Nanobody changes against a DUF6973 domain-containing protein

Target, a DUF6973 domain-containing protein from Clostridia (possibly a single domain of it): MFVLNEQELFNQNLIKGLKAIWAGYKADTEDREKYNDSVLHNGNGDAFRHAYWNALMVKYIDYSWAYDWATAHEEGATGQPAIEKEMDLYNNMMGRTLVLGNESKSDEEIADIIQNAVRNGKMKRIVDNKLVPTNSEGEK

Starting nanobody, numbered sequentially along the chain: QVQLQESGGGLVQAGGSLRLSCAASGSISSDAIMGWYRQAPGKQREFVAISLSDYTFYAGSVKGRFTISRDNAKNTVYLQMNSLEPEDTAVYYCNVFDRRKSYWGQGTQVTVSA

This is the structural model for those sequences.
């Protein structure tokens, strides 16, 4: 599948792009409230942020745009190890999936759904250069 | 309702500088995205620079030459444009995106002569 870069997508629909950027800001803010700094990169907080970002994009925009934007973001990253990209794409997909049927819930309720999935091992993190299930490590 | 007043456009020689200003009236949240977009004749409107909280994001074609800044006390966003090139010629628009609503200014013309 061919993936468009974020700038090209933004110029195609500025309002949807703004919603995607807002969703990213909201996800980063909530991640820092819920998780210790030690797990924000490649840990449980990383999984939460990516999944919640995608869930909010589905809620604010739609599934197709959320998929395209998140994929362009991950494909546009330079110097990122392949395992981190694999983890991020998986967690992005999980967030888009978990929000289906929950789009009318509040942003905070959706955040709780995503955190519960992370806590219950439904997403991926990196330990010793391997993809492993998430858990509750680093929760505040 | 948010209303926007742009200023600072004009004619400038290549290599020169301009500073655009956009003052927003009305109530905007602290999390509002404020930014600049441009449209050259025959082209679609494209983003130039946006400011959200402490974060800034630039189009690749302007990075290193343009600087966005924000004065939250005045609800004003600025675009400092240095090393201008003829390809920067466009109508520049201010946008405020707040609480999922978008507000546009009327635009200000920037013309860069060779």
């Amino acid at each position: 599948m061919f993936v468009l870069n974020e700038q090209e997508l933004f110029n195609q629909n500025l309002i949807k792009g703004l919603k995607a950027i807002w969703a990213g800001y909201k996800a980063d803010t909530e991640d820092r409230e819920k998780y210790n700094d030690s797990v924000l990169h490649n840990g449980n907080g990383d999984a939460f942020r990516h999944a919640y970002w995608n869930a909010l994009m589905v809620k604010y925009i739609d599934y197709s745009w959320a998929y395209d934007w998140a994929t362009a973001h991950e494909e546009g990253a330079t110097g990122q190890p392949a395992i981190e990209k694999e983890m991020d794409l998986y967690n992005n997909m999980m967030g888009r999936t978990l929000v289906l049927g929950n789009e009318s819930k509040s942003d905070e309720e959706i955040a709780d759904i995503i955190q519960n999935a992370v806590r219950n091992g439904k997403m991926k993190r990196i330990v010793d250069n391997k993809l492993v299930p998430t858990n509750s490590e680093g929760e505040k | 309702q948010v209303q926007l007043q742009e200023s600072g456009g004009g004619l400038v020689q290549a290599g020169g500088s301009l500073r655009l200003s956009c003052a927003a009236s009305g109530s905007i949240s602290s999390d509002a995205i404020m930014g600049w977009y441009r449209q050259a004749p025959g082209k679609q409107r494209e983003f130039v620079a946006i400011s959200l909280s402490d974060y800034t994001f630039y189009a690749g074609s302007v990075k290193g030459r343009f600087t966005i800044s924000r004065d939250n006390a005045k609800n004003t966003v600025y675009l400092q444009m240095n090393s201008l090139e003829p390809e920067d010629t466009a109508v520049y628009y201010c946008n405020v995106f707040d609480r999922r609503k978008s507000y546009w200014g009327q635009g200000t013309q920037v013309t860069v002569s060779a």

All the structures and binding outcomes here are computed predictions, not measurements.

1. What happens with Asp31→Ile in the nanobody's CDR1? Prediction: The mutant is a poorer predicted binder than the starting design, which remains the baseline. Asp31 rests against the target's Trp22 and Tyr25 and hydrogen bonds to Tyr25. Isoleucine keeps only the Trp22 contact. Its side chain cannot form a hydrogen bond, so losing the link to Tyr25 is the likely cost.

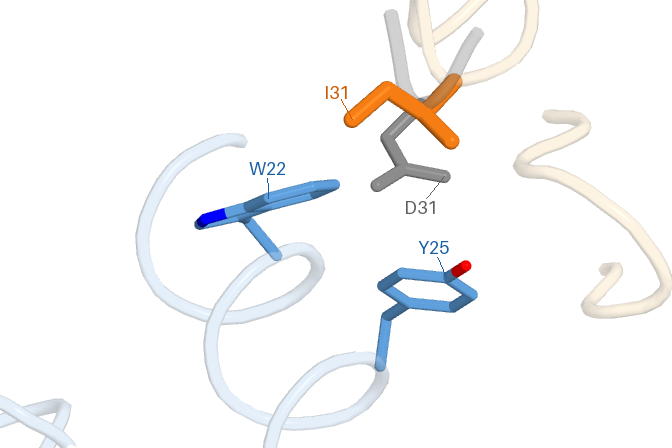
Asp31→Ile beside target Trp22 and Tyr25, with the old side chain in gray, the new one in orange and target residues in blue. These views use one predicted model apiece and draw its polar contacts as dashes; only those that persist from model to model count as bonds in the text.

2. How does Leu52→Glu in CDR2 fare? Prediction: It is predicted to bind far more weakly, and Leu52 stays. Leucine lies against the aromatic rings of the target's Trp22 and Tyr25, whereas the glutamate mutant cannot be placed reliably on the target. Burying a carboxylate against these rings would probably strip away its water without supplying a charged partner.

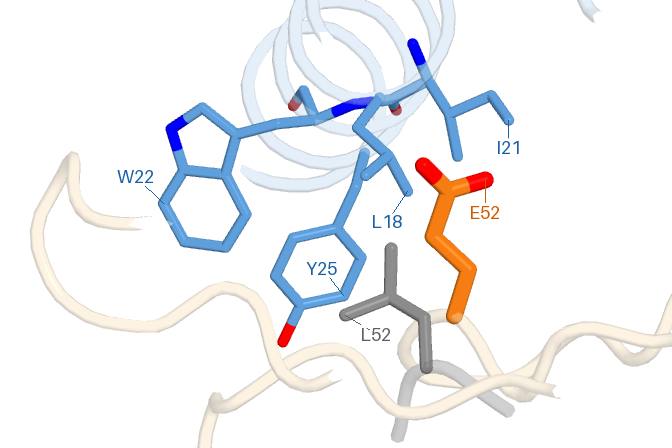
Leu52→Glu, with the mutant overlaid on the baseline's pose near target Leu18, Ile21, Trp22 and Tyr25.

3. What about the next CDR2 position, with Ser53→Gln? Prediction: This is a much poorer predicted binder, so the change is dropped. Ser53 sits against the target's Tyr25, and with glutamine no dependable binding arrangement emerges. Both side chains are polar and neutral, which suggests that the extra length is hard to accommodate beside the ring.

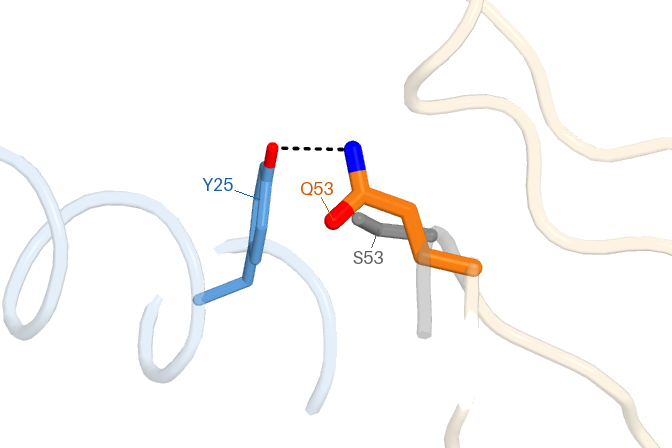
Ser53→Gln next to target Tyr25.

4. What does Arg100→His do in CDR3? Prediction: The mutant is predicted to bind much more tightly and becomes the baseline. Arg100 puts a positive charge near the target's Lys59, which is also positive. Histidine is mostly uncharged at neutral pH and settles against the target's Tyr60. The gain plausibly combines relief from repulsion with the new ring contact, though this change cannot separate the two.

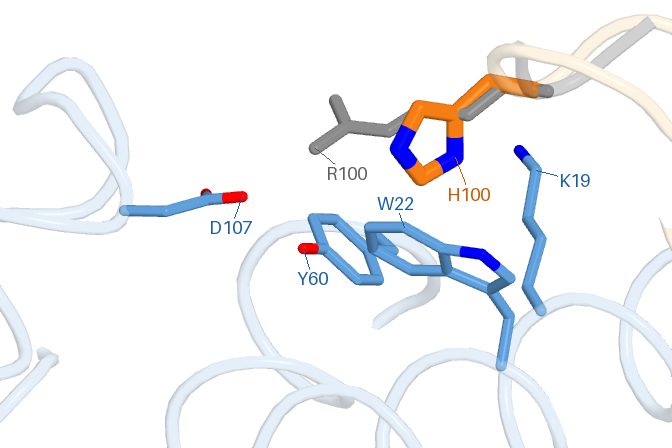
Arg100→His with target Lys19, Trp22, Tyr60 and Asp107.

5. What follows from Phe57→Tyr in CDR2? Prediction: Binding is predicted to be far weaker than for the His100 baseline, and Phe57 is retained. Phenylalanine contacts the target's Phe2, while tyrosine touches both Phe2 and Met1. These contacts do not explain the loss. One possibility is that the added hydroxyl is poorly accommodated in nonpolar surroundings.

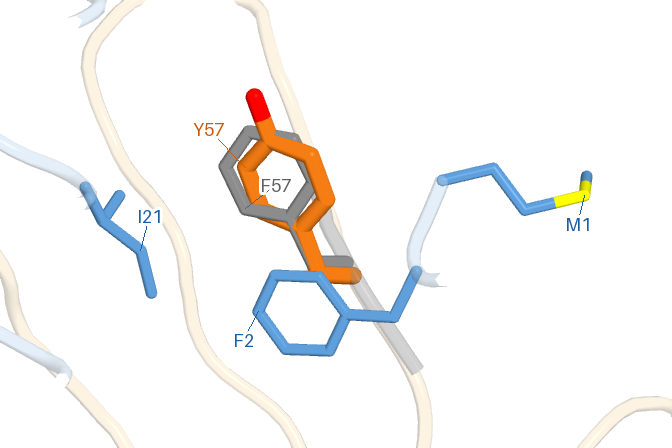
Phe57→Tyr among target Met1, Phe2 and Ile21.

6. How does the design respond to Ser102→Glu in CDR3? Prediction: Predicted binding is about the same, and the baseline keeps serine. Ser102 only grazes the target's Ile15, and the longer glutamate makes fuller contact with it. That contact brings no evident benefit, perhaps because isoleucine offers nothing for a carboxylate to pair with.

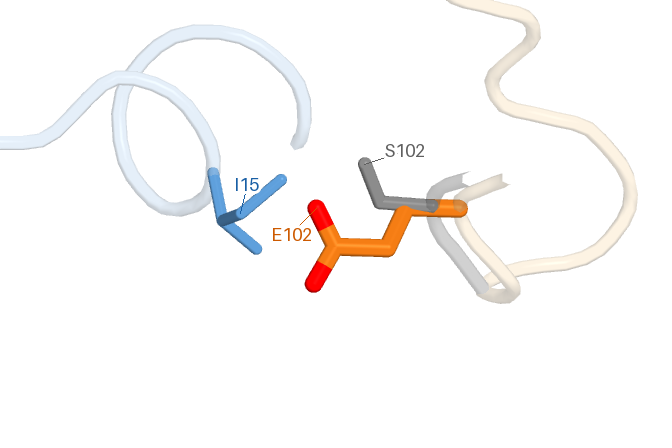
Ser102→Glu beside target Ile15.

7. What is the effect of Thr56→Leu in CDR2? Prediction: The result is a better predicted binder, and Leu56 joins His100 in the baseline. Thr56 has no consistent contact with the target, but the backbone of Leu56 hydrogen bonds to the backbone of the target's Phe2. The nanobody's Tyr58 and Lys63 also pick up contacts with the target's Met1. None of this directly involves the leucine side chain, so any benefit may come from a shift in how the target's N-terminus lies along the nanobody.

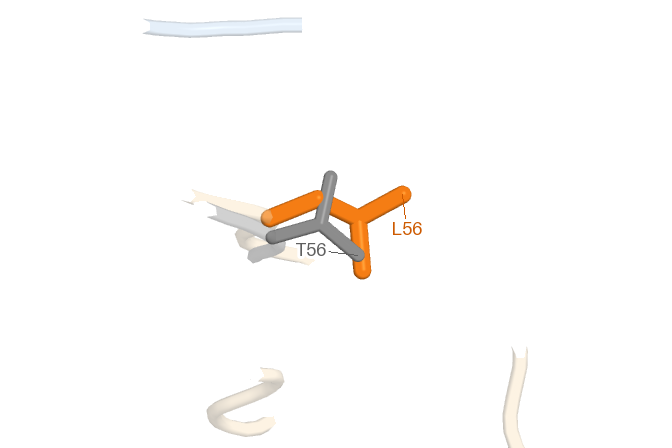
Thr56→Leu, with no target residue near enough to be drawn.

8. What comes of His100→Met in CDR3? Prediction: This mutant is predicted to bind more tightly, giving a baseline with Leu56 and Met100. Methionine preserves histidine's contact with the target's Tyr60 and also reaches Lys19, while the nanobody's Ser102 loses its contact with the target's Ile15. A flexible, nonpolar side chain may fit against the tyrosine ring better than the more polar histidine does.

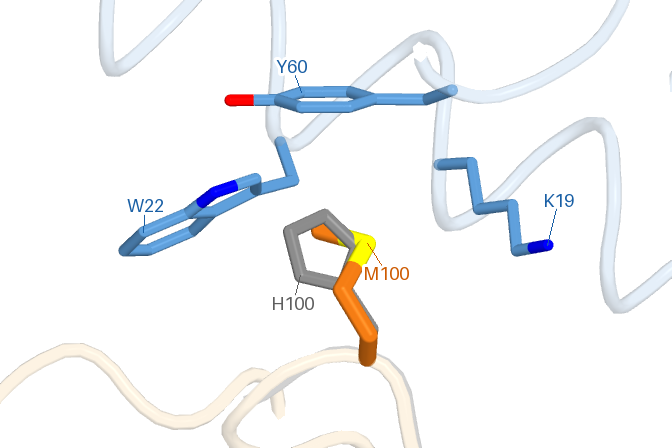
His100→Met with target Lys19, Trp22 and Tyr60.

9. How does Phe97→Tyr in CDR3 compare with the baseline? Prediction: It is a far poorer predicted binder and is set aside. Phe97 lies against the target's Leu18 and Lys19, but tyrosine holds only Leu18. Elsewhere, the nanobody's Phe57 parts from the target's Leu4. The hydroxyl may need room or a hydrogen bond partner that this site lacks, displacing the ring and disturbing the wider fit.

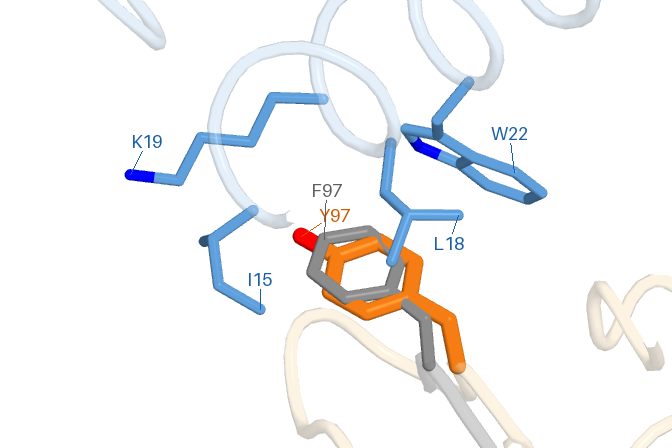
Phe97→Tyr near target Ile15, Leu18, Lys19 and Trp22.

10. What happens with Ser102→Leu in CDR3? Prediction: The mutant is predicted to bind more weakly, so serine stays. Where serine just brushes the target's Ile15, leucine contacts both Ile15 and Leu18. The nanobody's Leu52 also gains the target's Ile21, but both it and Asp31 lose touch with the target's Trp22. The added bulk may shift the nanobody, trading useful contacts with the tryptophan for less valuable ones.

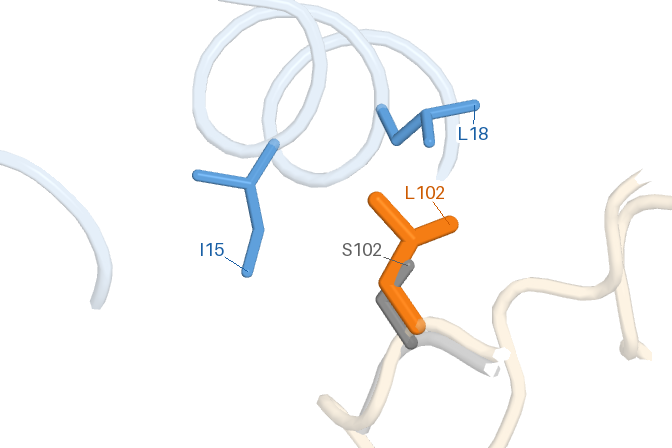
Ser102→Leu alongside target Ile15 and Leu18.

11. What does Ile33→Gly do in CDR1? Prediction: Much weaker binding is predicted, and the baseline is unchanged. Ile33 nestles against the target's Leu18 and Trp22, while the glycine mutant has no trustworthy modelled position on the target. Removing the side chain probably leaves a gap over this hydrophobic surface and may also loosen the loop.

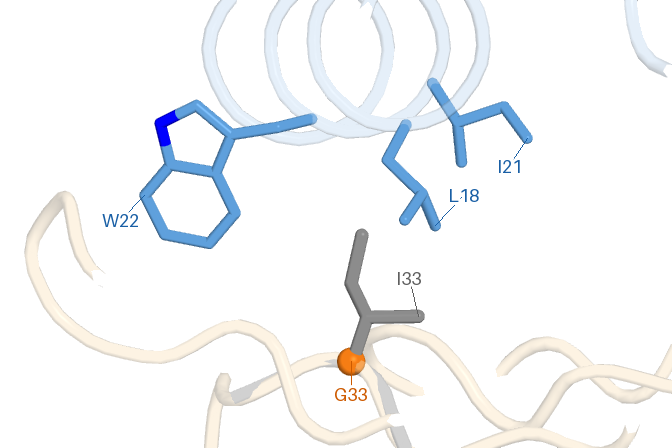
Ile33→Gly, with the mutant superimposed on the baseline's pose beside target Leu18, Ile21 and Trp22.

12. How does Ser102→Arg in CDR3 fare? Prediction: Arginine makes a much poorer predicted binder and is not kept. It meets the target's Ile15 more fully than serine does, and the nanobody's Phe97 now touches Ile15 too. However, framework Gln44 loses its hydrogen bond to the backbone of the target's Asn11. Since glutamate is tolerated here, length alone seems an unlikely cause. Arginine's greater bulk or positive charge may unsettle the fit.

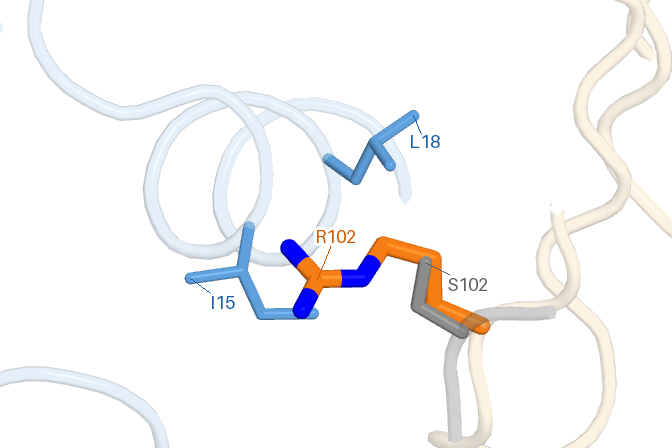
Ser102→Arg with target Ile15 and Leu18.

13. What if Leu56→Thr restores the original CDR2 residue? Prediction: Predicted binding is essentially unchanged, and Leu56 remains in the baseline. In this design, leucine only skims the target's Met1 and Phe2, and threonine makes no lasting contact. The advantage leucine shows alongside His100 is not apparent alongside Met100, which suggests that its contribution depends on context and is far from secure.

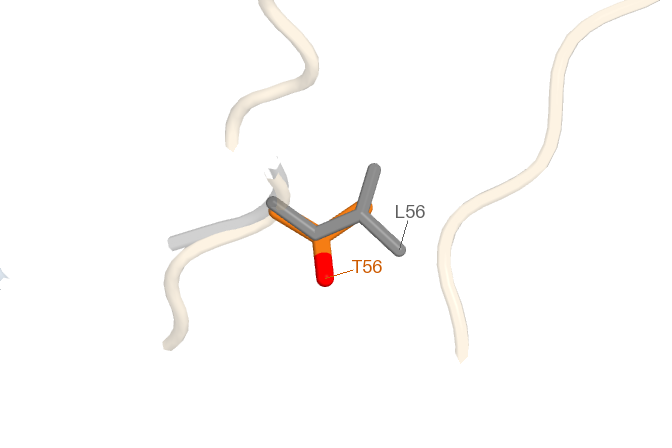
Leu56→Thr, with no target residue within drawing range.

14. What is the result of Leu52→Val in CDR2? Prediction: The mutant is a poorer predicted binder, so leucine is retained. Leu52 spans the target's Trp22 and Tyr25, whereas the shorter valine reaches only Tyr25. The penalty is milder than with glutamate, consistent with a site that needs both nonpolar character and enough length to meet the two rings.

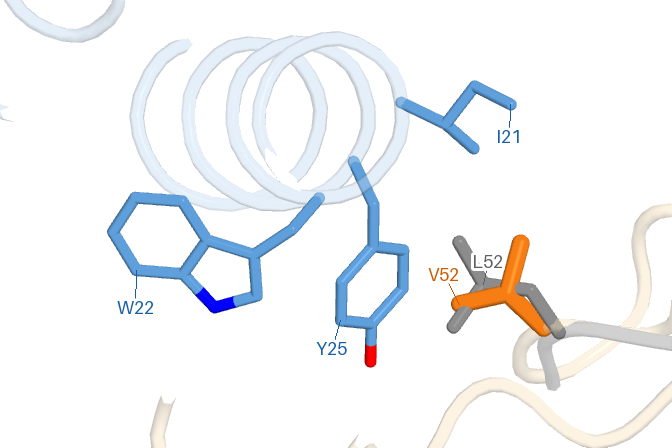
Leu52→Val near target Ile21, Trp22 and Tyr25.

15. How does the design respond to Met100→Val in CDR3? Prediction: It is predicted to bind far more weakly, and Met100 stays. Methionine's contacts with the target's Lys19 and Tyr60 disappear, and valine finds no stable partner. A new contact between the nanobody's Arg99 and the target's Trp22 does not make up the difference. Valine is nonpolar but appears too short to bridge to Tyr60.

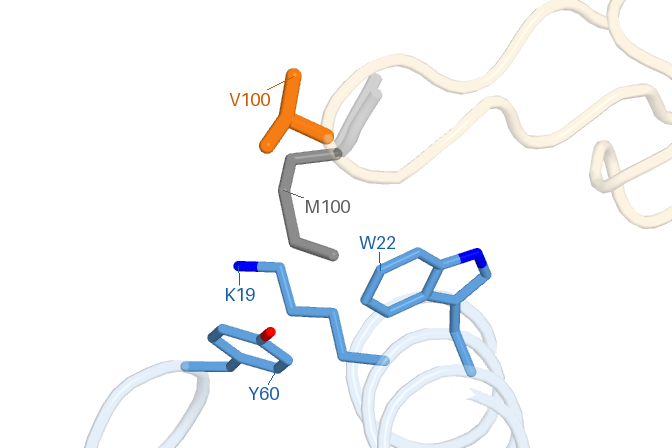
Met100→Val with target Lys19, Trp22 and Tyr60.

16. What follows from Ile33→Leu in CDR1? Prediction: Weaker binding is predicted, so the baseline keeps isoleucine. Leucine maintains the contacts with the target's Leu18 and Trp22 and adds Ile21, so the contacts alone do not account for the outcome. The two residues are isomers, and isoleucine's branch near the backbone may better suit the shape of the surface or the loop.

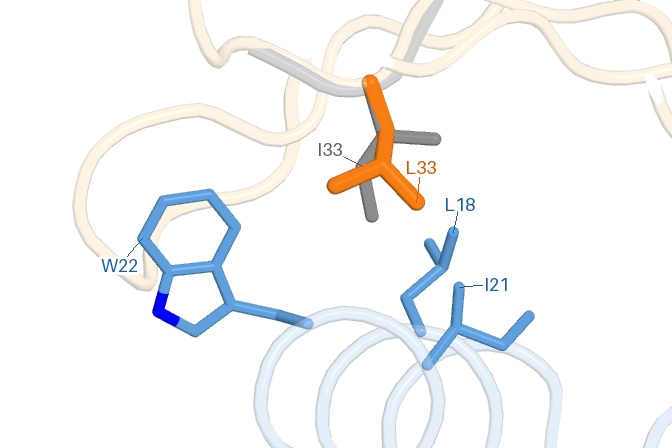
Ile33→Leu among target Leu18, Ile21 and Trp22.

17. What does Tyr58→Val do in CDR2? Prediction: The mutant is a comparable predicted binder, and Tyr58 is kept. Either residue touches the target's Met1 and forms a hydrogen bond between its own backbone and that of the target's Phe2. With valine, the nanobody's Leu56 and Thr67 also contact Met1. The backbone bond needs no aromatic ring, which may explain the tolerance.

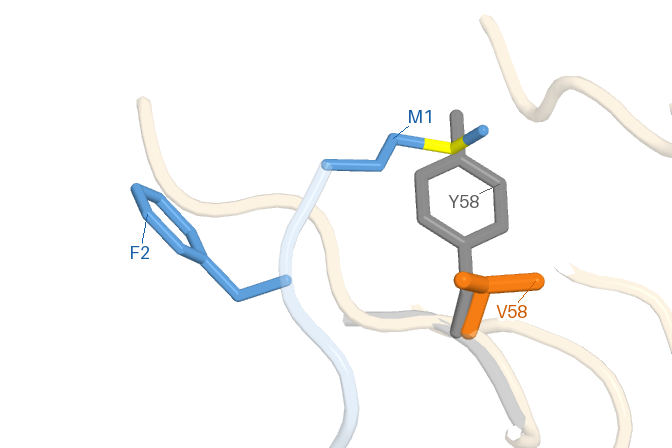
Tyr58→Val beside target Met1 and Phe2.

18. What comes of Met100→Leu in CDR3? Prediction: The mutant is predicted to bind about as tightly as the baseline, which keeps methionine. Leucine holds the target's Tyr60 but not Lys19. Elsewhere, the nanobody's Phe47 gains the target's Phe2, while both it and Phe57 lose the target's Leu4. Taken with the valine result, this suggests that reaching Tyr60 matters more than touching Lys19.

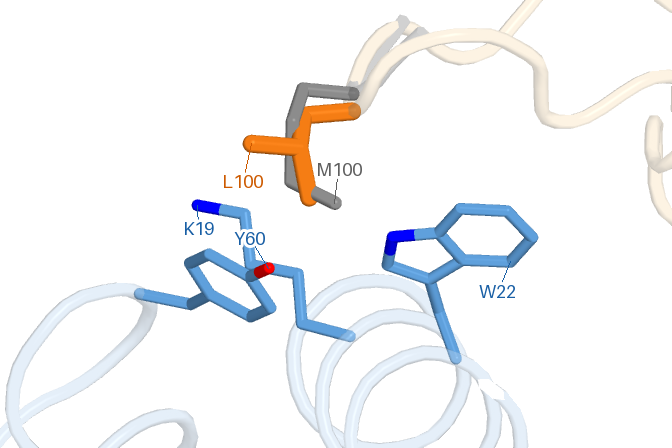
Met100→Leu near target Lys19, Trp22 and Tyr60.

The best design overall carries Thr56→Leu and Arg100→Met, the latter reached by way of histidine. It is predicted to bind much more tightly than the starting nanobody, and its interface is modelled with confidence.

Final sequence: QVQLQESGGGLVQAGGSLRLSCAASGSISSDAIMGWYRQAPGKQREFVAISLSDYLFYAGSVKGRFTISRDNAKNTVYLQMNSLEPEDTAVYYCNVFDRMKSYWGQGTQVTVSA

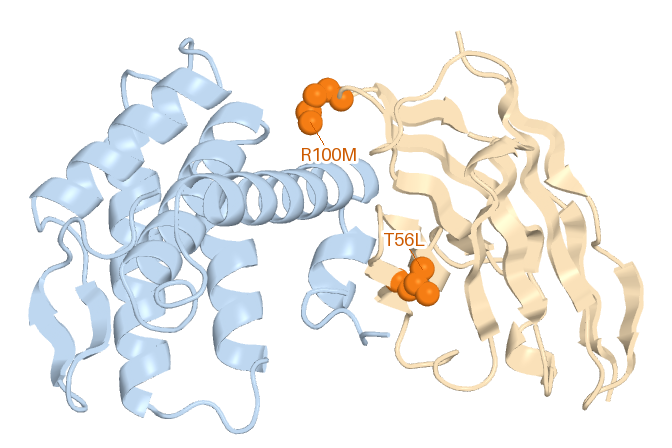
The whole final complex, with the target in pale blue, the nanobody in pale orange and the changed side chains, Leu56 and Met100, as orange spheres.

What does this target want from a binder? The predictions favor closely fitted nonpolar side chains along its helical surface. The nanobody's Ile33, Ile50, Leu52 and Phe97 together cover the target's Leu18, Lys19, Ile21, Trp22 and Tyr25. Beside them, the nanobody's Asp31 and Tyr55 hydrogen bond to the target's Tyr25 and Asp28, respectively, and a small serine suits binder position 53. At binder position 100, the site of the largest predicted gain, the preference is for an uncharged side chain long enough to reach the target's Tyr60, with methionine and leucine doing about equally well.

The modelled interface also extends to the target's N-terminal loop, where the nanobody's Phe57 supplies a nonpolar ring and position 58 a backbone hydrogen bond. The side chains at binder positions 56 and 58 seem less critical. Framework residues Tyr37, Arg45, Phe47 and Trp104 cover the target's Phe10 and Leu14, although no mutant tests their importance.

The predictions argue against arginine at binder positions 100 and 102, leucine at 102, glutamate at 52, glutamine at 53 and isoleucine at 31. They also disfavor adding a hydroxyl to Phe57 or Phe97, removing or reshaping the side chain of Ile33, and shortening Leu52 or Met100 to valine. Extra contacts alone are a poor guide, since several mutants touch more of the target and are still predicted to bind more weakly.